Mutations in a minibinder designed against Cellulomonas Hcp

The starting design is an 86-residue minibinder with a helix at each end and β-strands between them. It has no reliably predicted position on its target, Hcp, the tube protein of a Cellulomonas type VI secretion system.

Target sequence: MSTHAYLRIESVEGGSTDRHHEGWIEVRSFTWSETSGAGAGGHAAVSGRVTASPLVVTADVSVASPRLMVACARNERFDVAELEVVQAGENGGRPFLRWRLQDVVVSGYAVTAEDFLPVDTITLRFESLRFDVVPQQPDGTPGSPVTGEVDFTRPSR

Starting design: GKDVEKDLDLVIEQIKEQLEEAKKKGKLIEADKESISLSDGALIILEFTFANGSRIFHAVLFTSKKDAEKFLEKIKDVLKEFLEEN

All structures and effects described here are model-based predictions, and none has been tested experimentally. Each round mutates the parent, the best design so far, and is compared with it. Mutated positions always belong to the binder.

Round 1 changes K to Y at position 6, L to R at position 43 and L to A at position 61, and predicted binding is weaker. The first helix loses a charge, while the second and third strands each lose a leucine. The placement remains uncertain, so no contact explains the decline, and the starting design stays the parent.

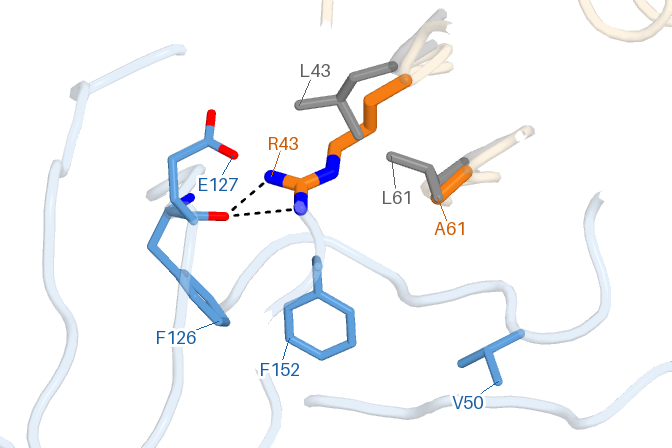
L to R at position 43 and L to A at position 61 near target V50, F126, E127 and F152, with the old binder laid onto the new pose, old side chains gray, new ones orange and target residues blue. Dashes in these pictures mark polar contacts in a single prediction; the discussion ignores those that don't recur across predictions.

Round 2 combines K to Q at position 2 with G to W at position 53, which is predicted to be damaging. The first helix loses a positive charge and the third strand gains a bulky ring. Tryptophan may strain a backbone suited to glycine, but there is no dependable interface to examine.

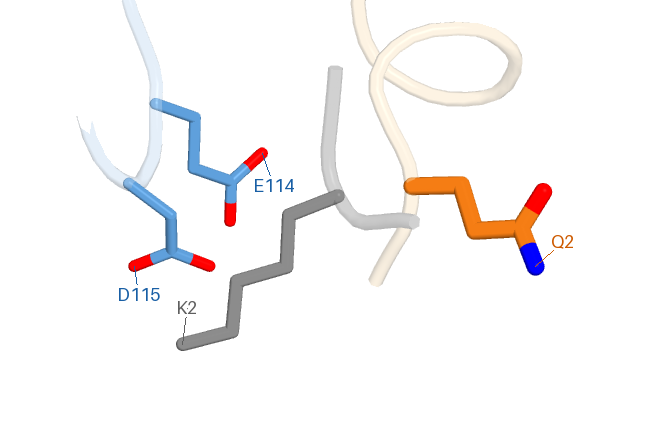
K to Q at position 2, with target E114 and D115.

In round 3, L to F at position 10 and D to G at position 40 leave predicted binding essentially unchanged. In the first helix, F10 only grazes target V56, while the backbone of loop residue G40 hydrogen bonds to target T3. These contacts bring no clear benefit, and the parent is kept.

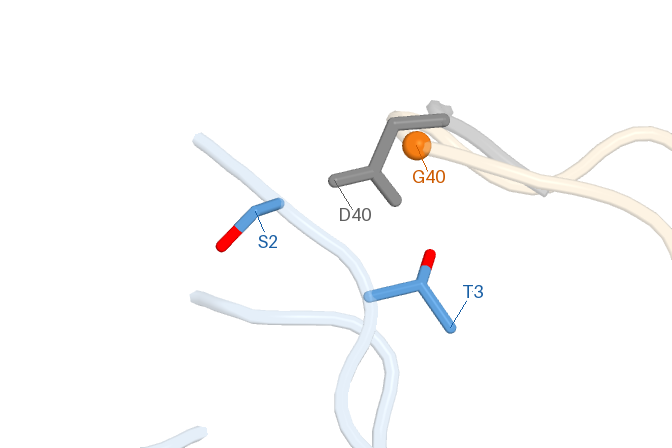
D to G at position 40, with target S2 and T3.

Round 4 introduces I to M at position 36 and V to E at position 60, and predicted binding is reduced. The first and third strands each lose a β-branched residue, a type that generally favors sheets. That could contribute, although the binder still has no settled position.

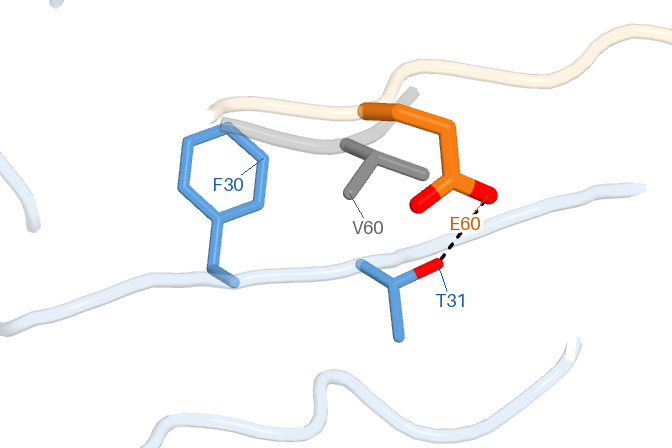
V to E at position 60, with target F30 and T31.

Round 5 pairs S to V at position 39 with I to V at position 56. Predicted binding is weaker. A loop hydroxyl gives way to a nonpolar group and a third-strand side chain shortens, with no trustworthy contacts to account for the result.

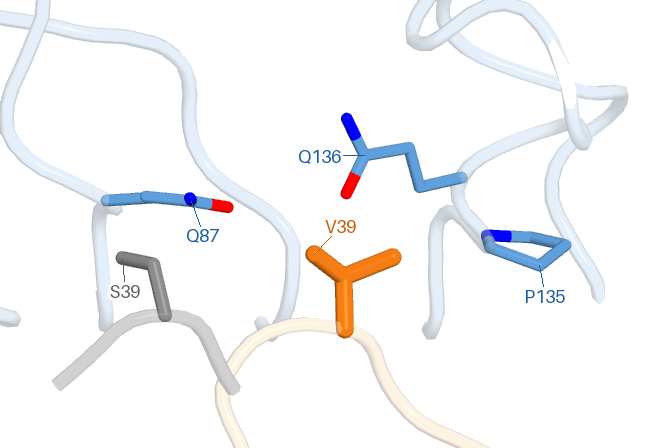
S to V at position 39 near target Q87, P135 and Q136, with the old binder laid onto the new pose.

In round 6, K to E at position 2 and S to N at position 39 are predicted to be tolerated. Reversing a helix charge while keeping the loop polar makes little difference. Docking remains uncertain, and neither mutation is retained.

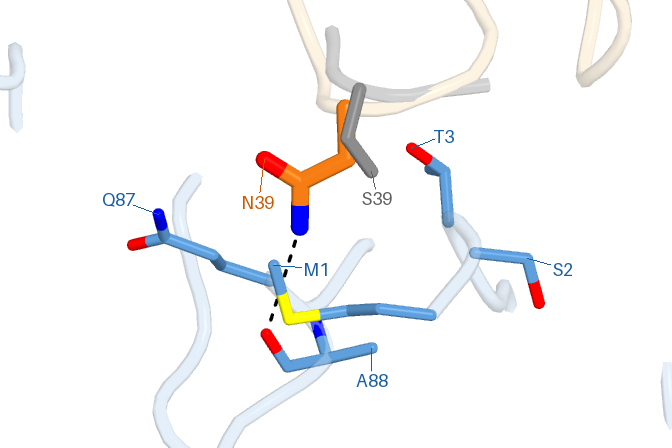
S to N at position 39, with target M1, S2, T3, Q87 and A88.

Round 7 changes R to L at position 55 and I to L at position 56, and predicted binding is reduced. The third strand loses a charge and a β-branched side chain, but no interface emerges to show which matters.

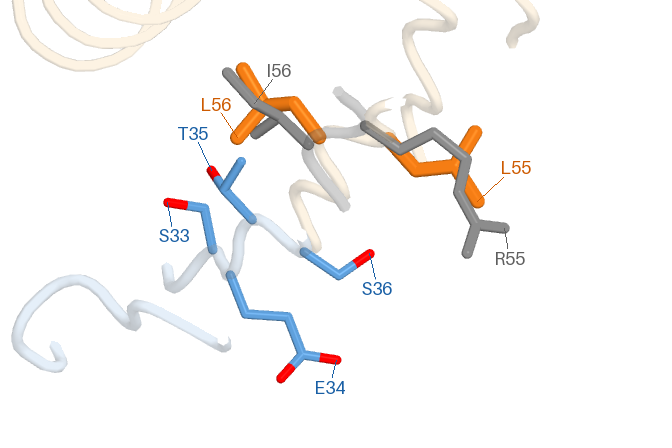
R to L at position 55 and I to L at position 56, with target S33, E34, T35 and S36.

Round 8 brings together D to M at position 3, L to S at position 61 and T to I at position 63. The set is predicted to be damaging. Polar residues in the first helix and a loop become hydrophobic, and the third strand undergoes the reverse. Without a reliable placement, the cause is unclear.

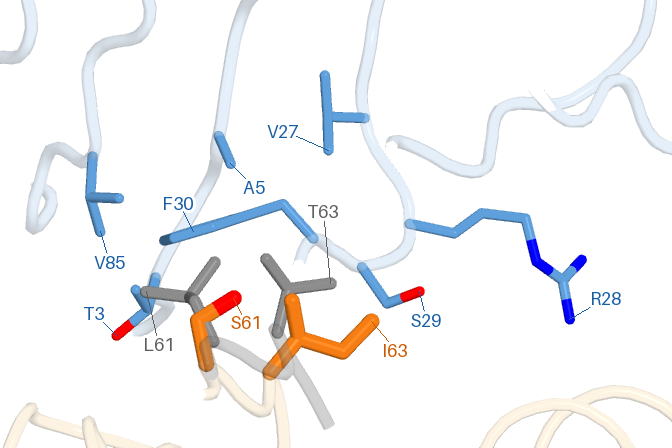
L to S at position 61 and T to I at position 63, with target T3, R28, F30 and V85.

With K to E at position 2 and L to A at position 43 in round 9, predicted binding is weaker. The same glutamate was tolerated in round 6, which casts suspicion on the shortened second-strand side chain. Both replacements of L43 occur in poorer designs, so its nonpolar bulk may matter, though no contacts confirm this.

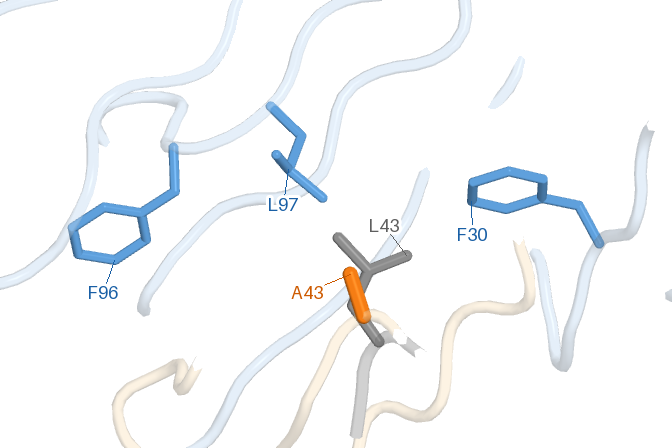
L to A at position 43, with target F30, F96 and L97.

Round 10 makes D to S at position 3 and Q to M at position 18, and predicted binding is reduced. The first helix loses a carboxylate and an amide, both capable of hydrogen bonding. The binder's position is again too uncertain to identify any lost partners.

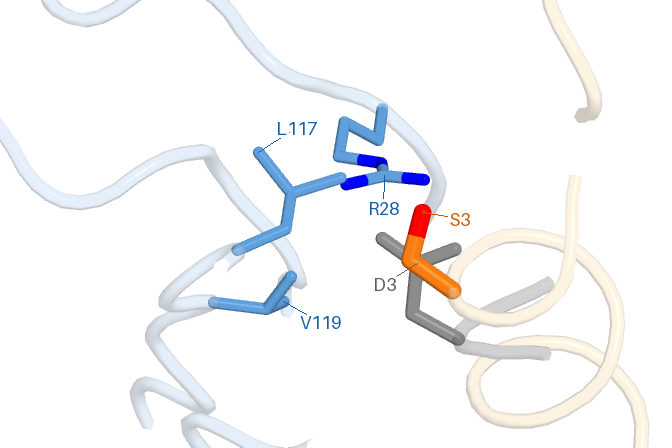
D to S at position 3, with target R28, L117 and V119.

In round 11, L to I at position 43, N to Q at position 52 and S to N at position 54 are predicted to be damaging. These are chemically conservative changes to the second strand, the following loop and the third strand. No defined interface explains their cost.

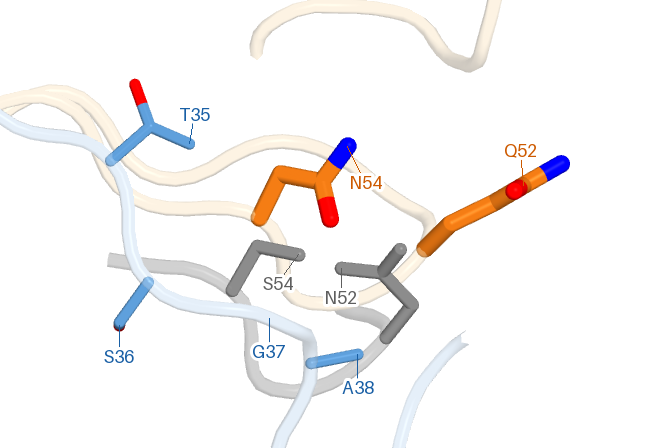
N to Q at position 52 and S to N at position 54, with target T35, S36, G37 and A38.

Round 12 changes D to A at position 7, V to I at position 11 and S to E at position 54, and predicted binding is stronger. The binder now has a well-defined position. From the first helix, A7 rests against target V119 and I11 against target T58, while E54 in the third strand lies against target T35. A small, uncharged side chain plausibly suits the valine better than aspartate does, and isoleucine offers extra nonpolar reach. The individual contributions cannot be separated, and all three mutations pass into the new parent.

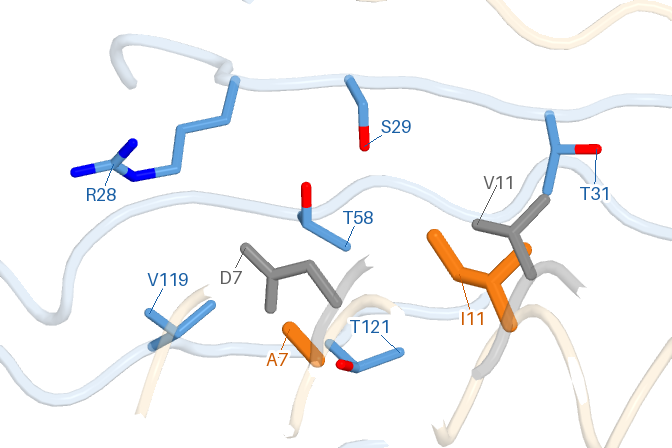
D to A at position 7 and V to I at position 11, with target T31, T58, V119 and T121.

Round 13 combines L to S at position 38 with T to Y at position 63. Predicted binding is much weaker. In the parent, the backbone of first-strand L38 hydrogen bonds to target T3. Loop residue T63 sits against target T3 and H4 and hydrogen bonds to the backbone of target R28, partly through its own backbone. The mutant can no longer be placed reliably. Tyrosine may be too large for this junction, or serine too small and polar to replace leucine.

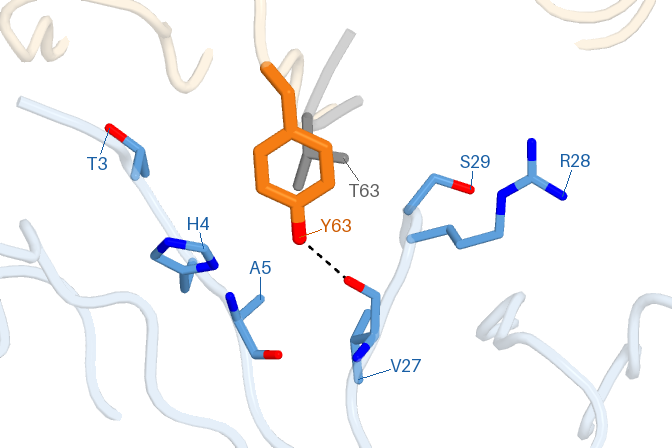
T to Y at position 63, with target T3, H4, V27 and R28.

In round 14, E to T at position 54 and L to E at position 61 greatly reduce predicted binding. The defined placement disappears, along with the contact between E54 and target T35. The parent's L61 pairs its backbone with target F30 and nestles against target F30 and V85. Burying a carboxylate there is probably costly. Alanine and serine at position 61 also appeared in poorer designs, consistent with a need for hydrophobic bulk, though each came with other mutations.

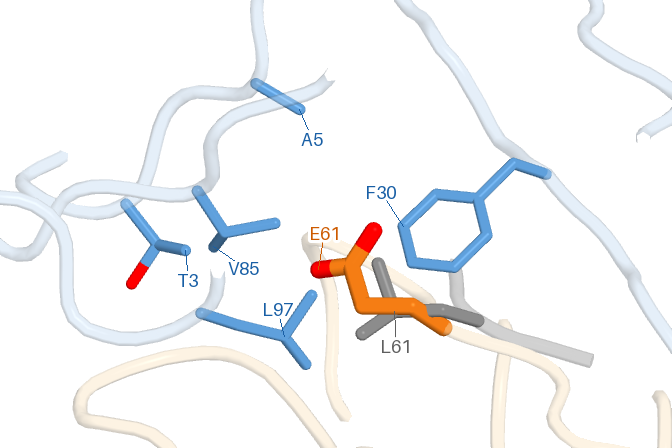
L to E at position 61, with target A5, F30, V85 and L97.

Round 15 introduces S to D at position 39 and H to R at position 58, and predicted binding is greatly improved. D39 stays against target M1 but lacks the serine's hydrogen bond to that residue's backbone. In the third strand, H58 hydrogen bonded to target T31 and lay against target S33. R58 keeps both contacts and adds a hydrogen bond to S33. Its long side chain and multiple donors seem suited to these hydroxyls, although the gain belongs to the pair. Binder D3 loses contact with target L117, as does binder T63 with target T3. This design becomes the parent.

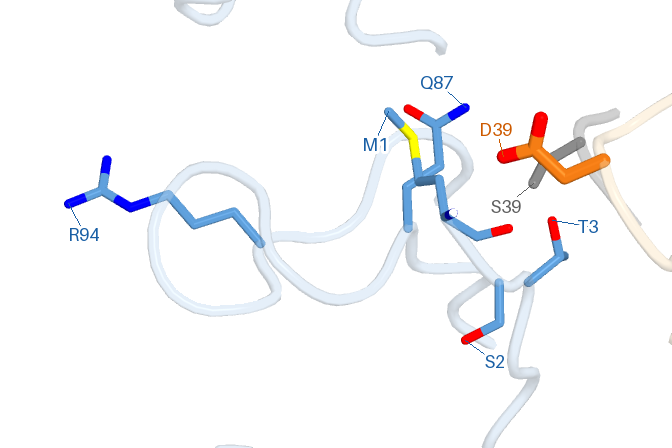
S to D at position 39, with target M1, S2, T3, Q87 and R94.

Round 16 changes K to R at position 6, A to Y at position 7 and I to L at position 11. Predicted binding is weaker. K6 lay against target T112 and formed a salt bridge with target E114, whereas R6 only brushes them. Y7 settles on target T58 and L11 on target T31, where their predecessors made only light contact in this parent. Binder F57 gains contacts with target S33 and E34, and binder T63 with target R28, but binder D3 loses its hydrogen bonds to target T112 and A113. The added bulk may shift the helix away from its polar partners, so the parent is kept.

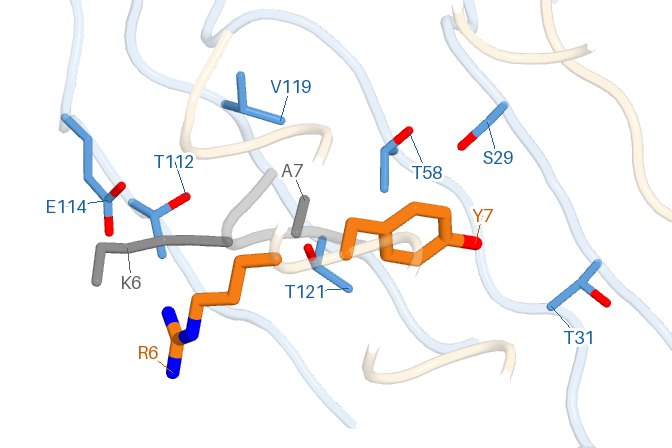
K to R at position 6 and A to Y at position 7, with target T58, T112, E114 and V119.

In round 17, L to I at position 10 and F to V at position 57 are predicted to be advantageous. I10 touches target T121 as leucine did, and V57 preserves the backbone pairing with target E34. Binder D3 recovers its contact with target L117, and binder T63 its contact with target T3. The unchanged local contacts do not explain the gain, though valine's preference for strands and a subtle reseating could help. Both mutations are carried forward.

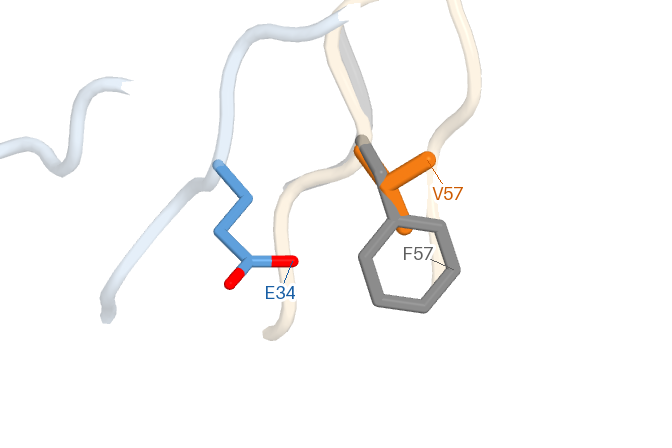
F to V at position 57, with target E34.

Round 18 pairs K to Q at position 6 with L to D at position 38, and predicted binding is reduced. Q6 still touches target T112 and E114, but a neutral hydrogen bond replaces the salt bridge to E114. D38 hydrogen bonds to target T3 yet loses the leucine's packing against target F96, an aromatic neighbor likely to favor a nonpolar partner. The adjoining loop also suffers: D39 loses its contact with target M1 and hydrogen bond to target Q87, and D40 its hydrogen bond to the backbone of target T3. Neither mutation is retained.

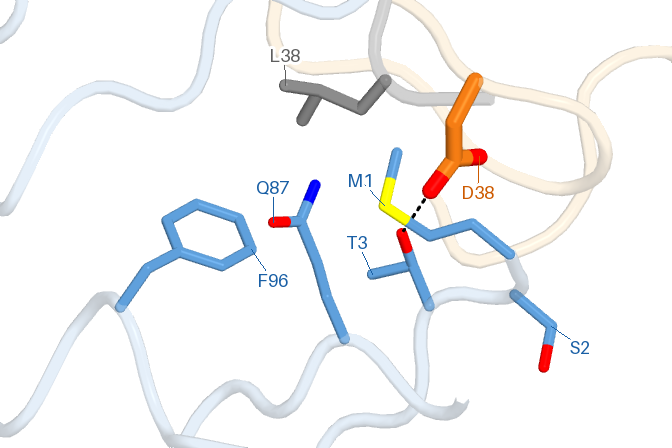
L to D at position 38, with target M1, S2, T3, Q87 and F96.

The best design overall comes from round 17. It carries A7, I10, I11, D39, E54, V57 and R58, and has a confidently modelled interface and far stronger predicted binding than the starting design.

Final design: GKDVEKALDIIIEQIKEQLEEAKKKGKLIEADKESISLDDGALIILEFTFANGERIVRAVLFTSKKDAEKFLEKIKDVLKEFLEEN

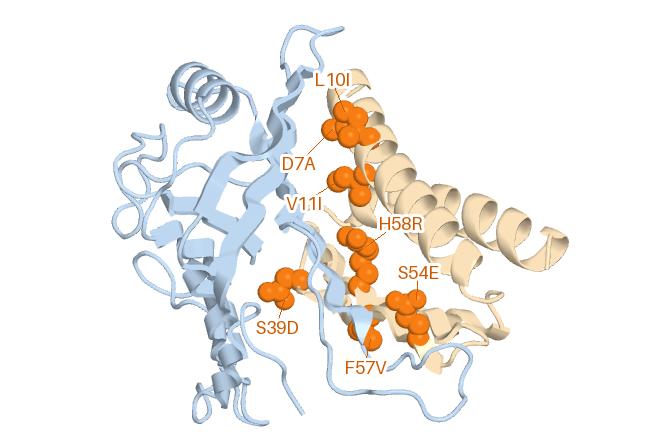
The whole final complex, with the target pale blue, the binder pale orange and side chains that differ from the start as orange spheres.

The predictions favor a binder that extends the target's sheet, with the backbones of binder residues 55, 57, 59, 61 and 63 pairing along target S36 to R28. Along this stretch they favor strand-forming V57, a long hydrogen-bond donor such as R58 toward target T31 and S33, hydrophobic L61 against target F30 and V85, and compact, polar T63 beside target R28, which also forms a salt bridge with binder D67. Near the target's N terminus, the preferred arrangement is nonpolar L38 against target F96, followed by polar D39 and D40 bonding to target Q87 and T3.

On the first helix, the predictions favor D3 to hydrogen bond with the backbone of target A113 to D115, and K6 to pair with target E114. Small A7 fits against target V119, aliphatic I10 against target T121, and polar Q18 reaches target S33. Because mutations were always made in groups, these individual preferences remain inferences. The changes to avoid, on the same evidence, are polar or charged residues at positions 38 and 61, large aromatic rings at positions 7 and 63, and loss of the salt bridge from position 6.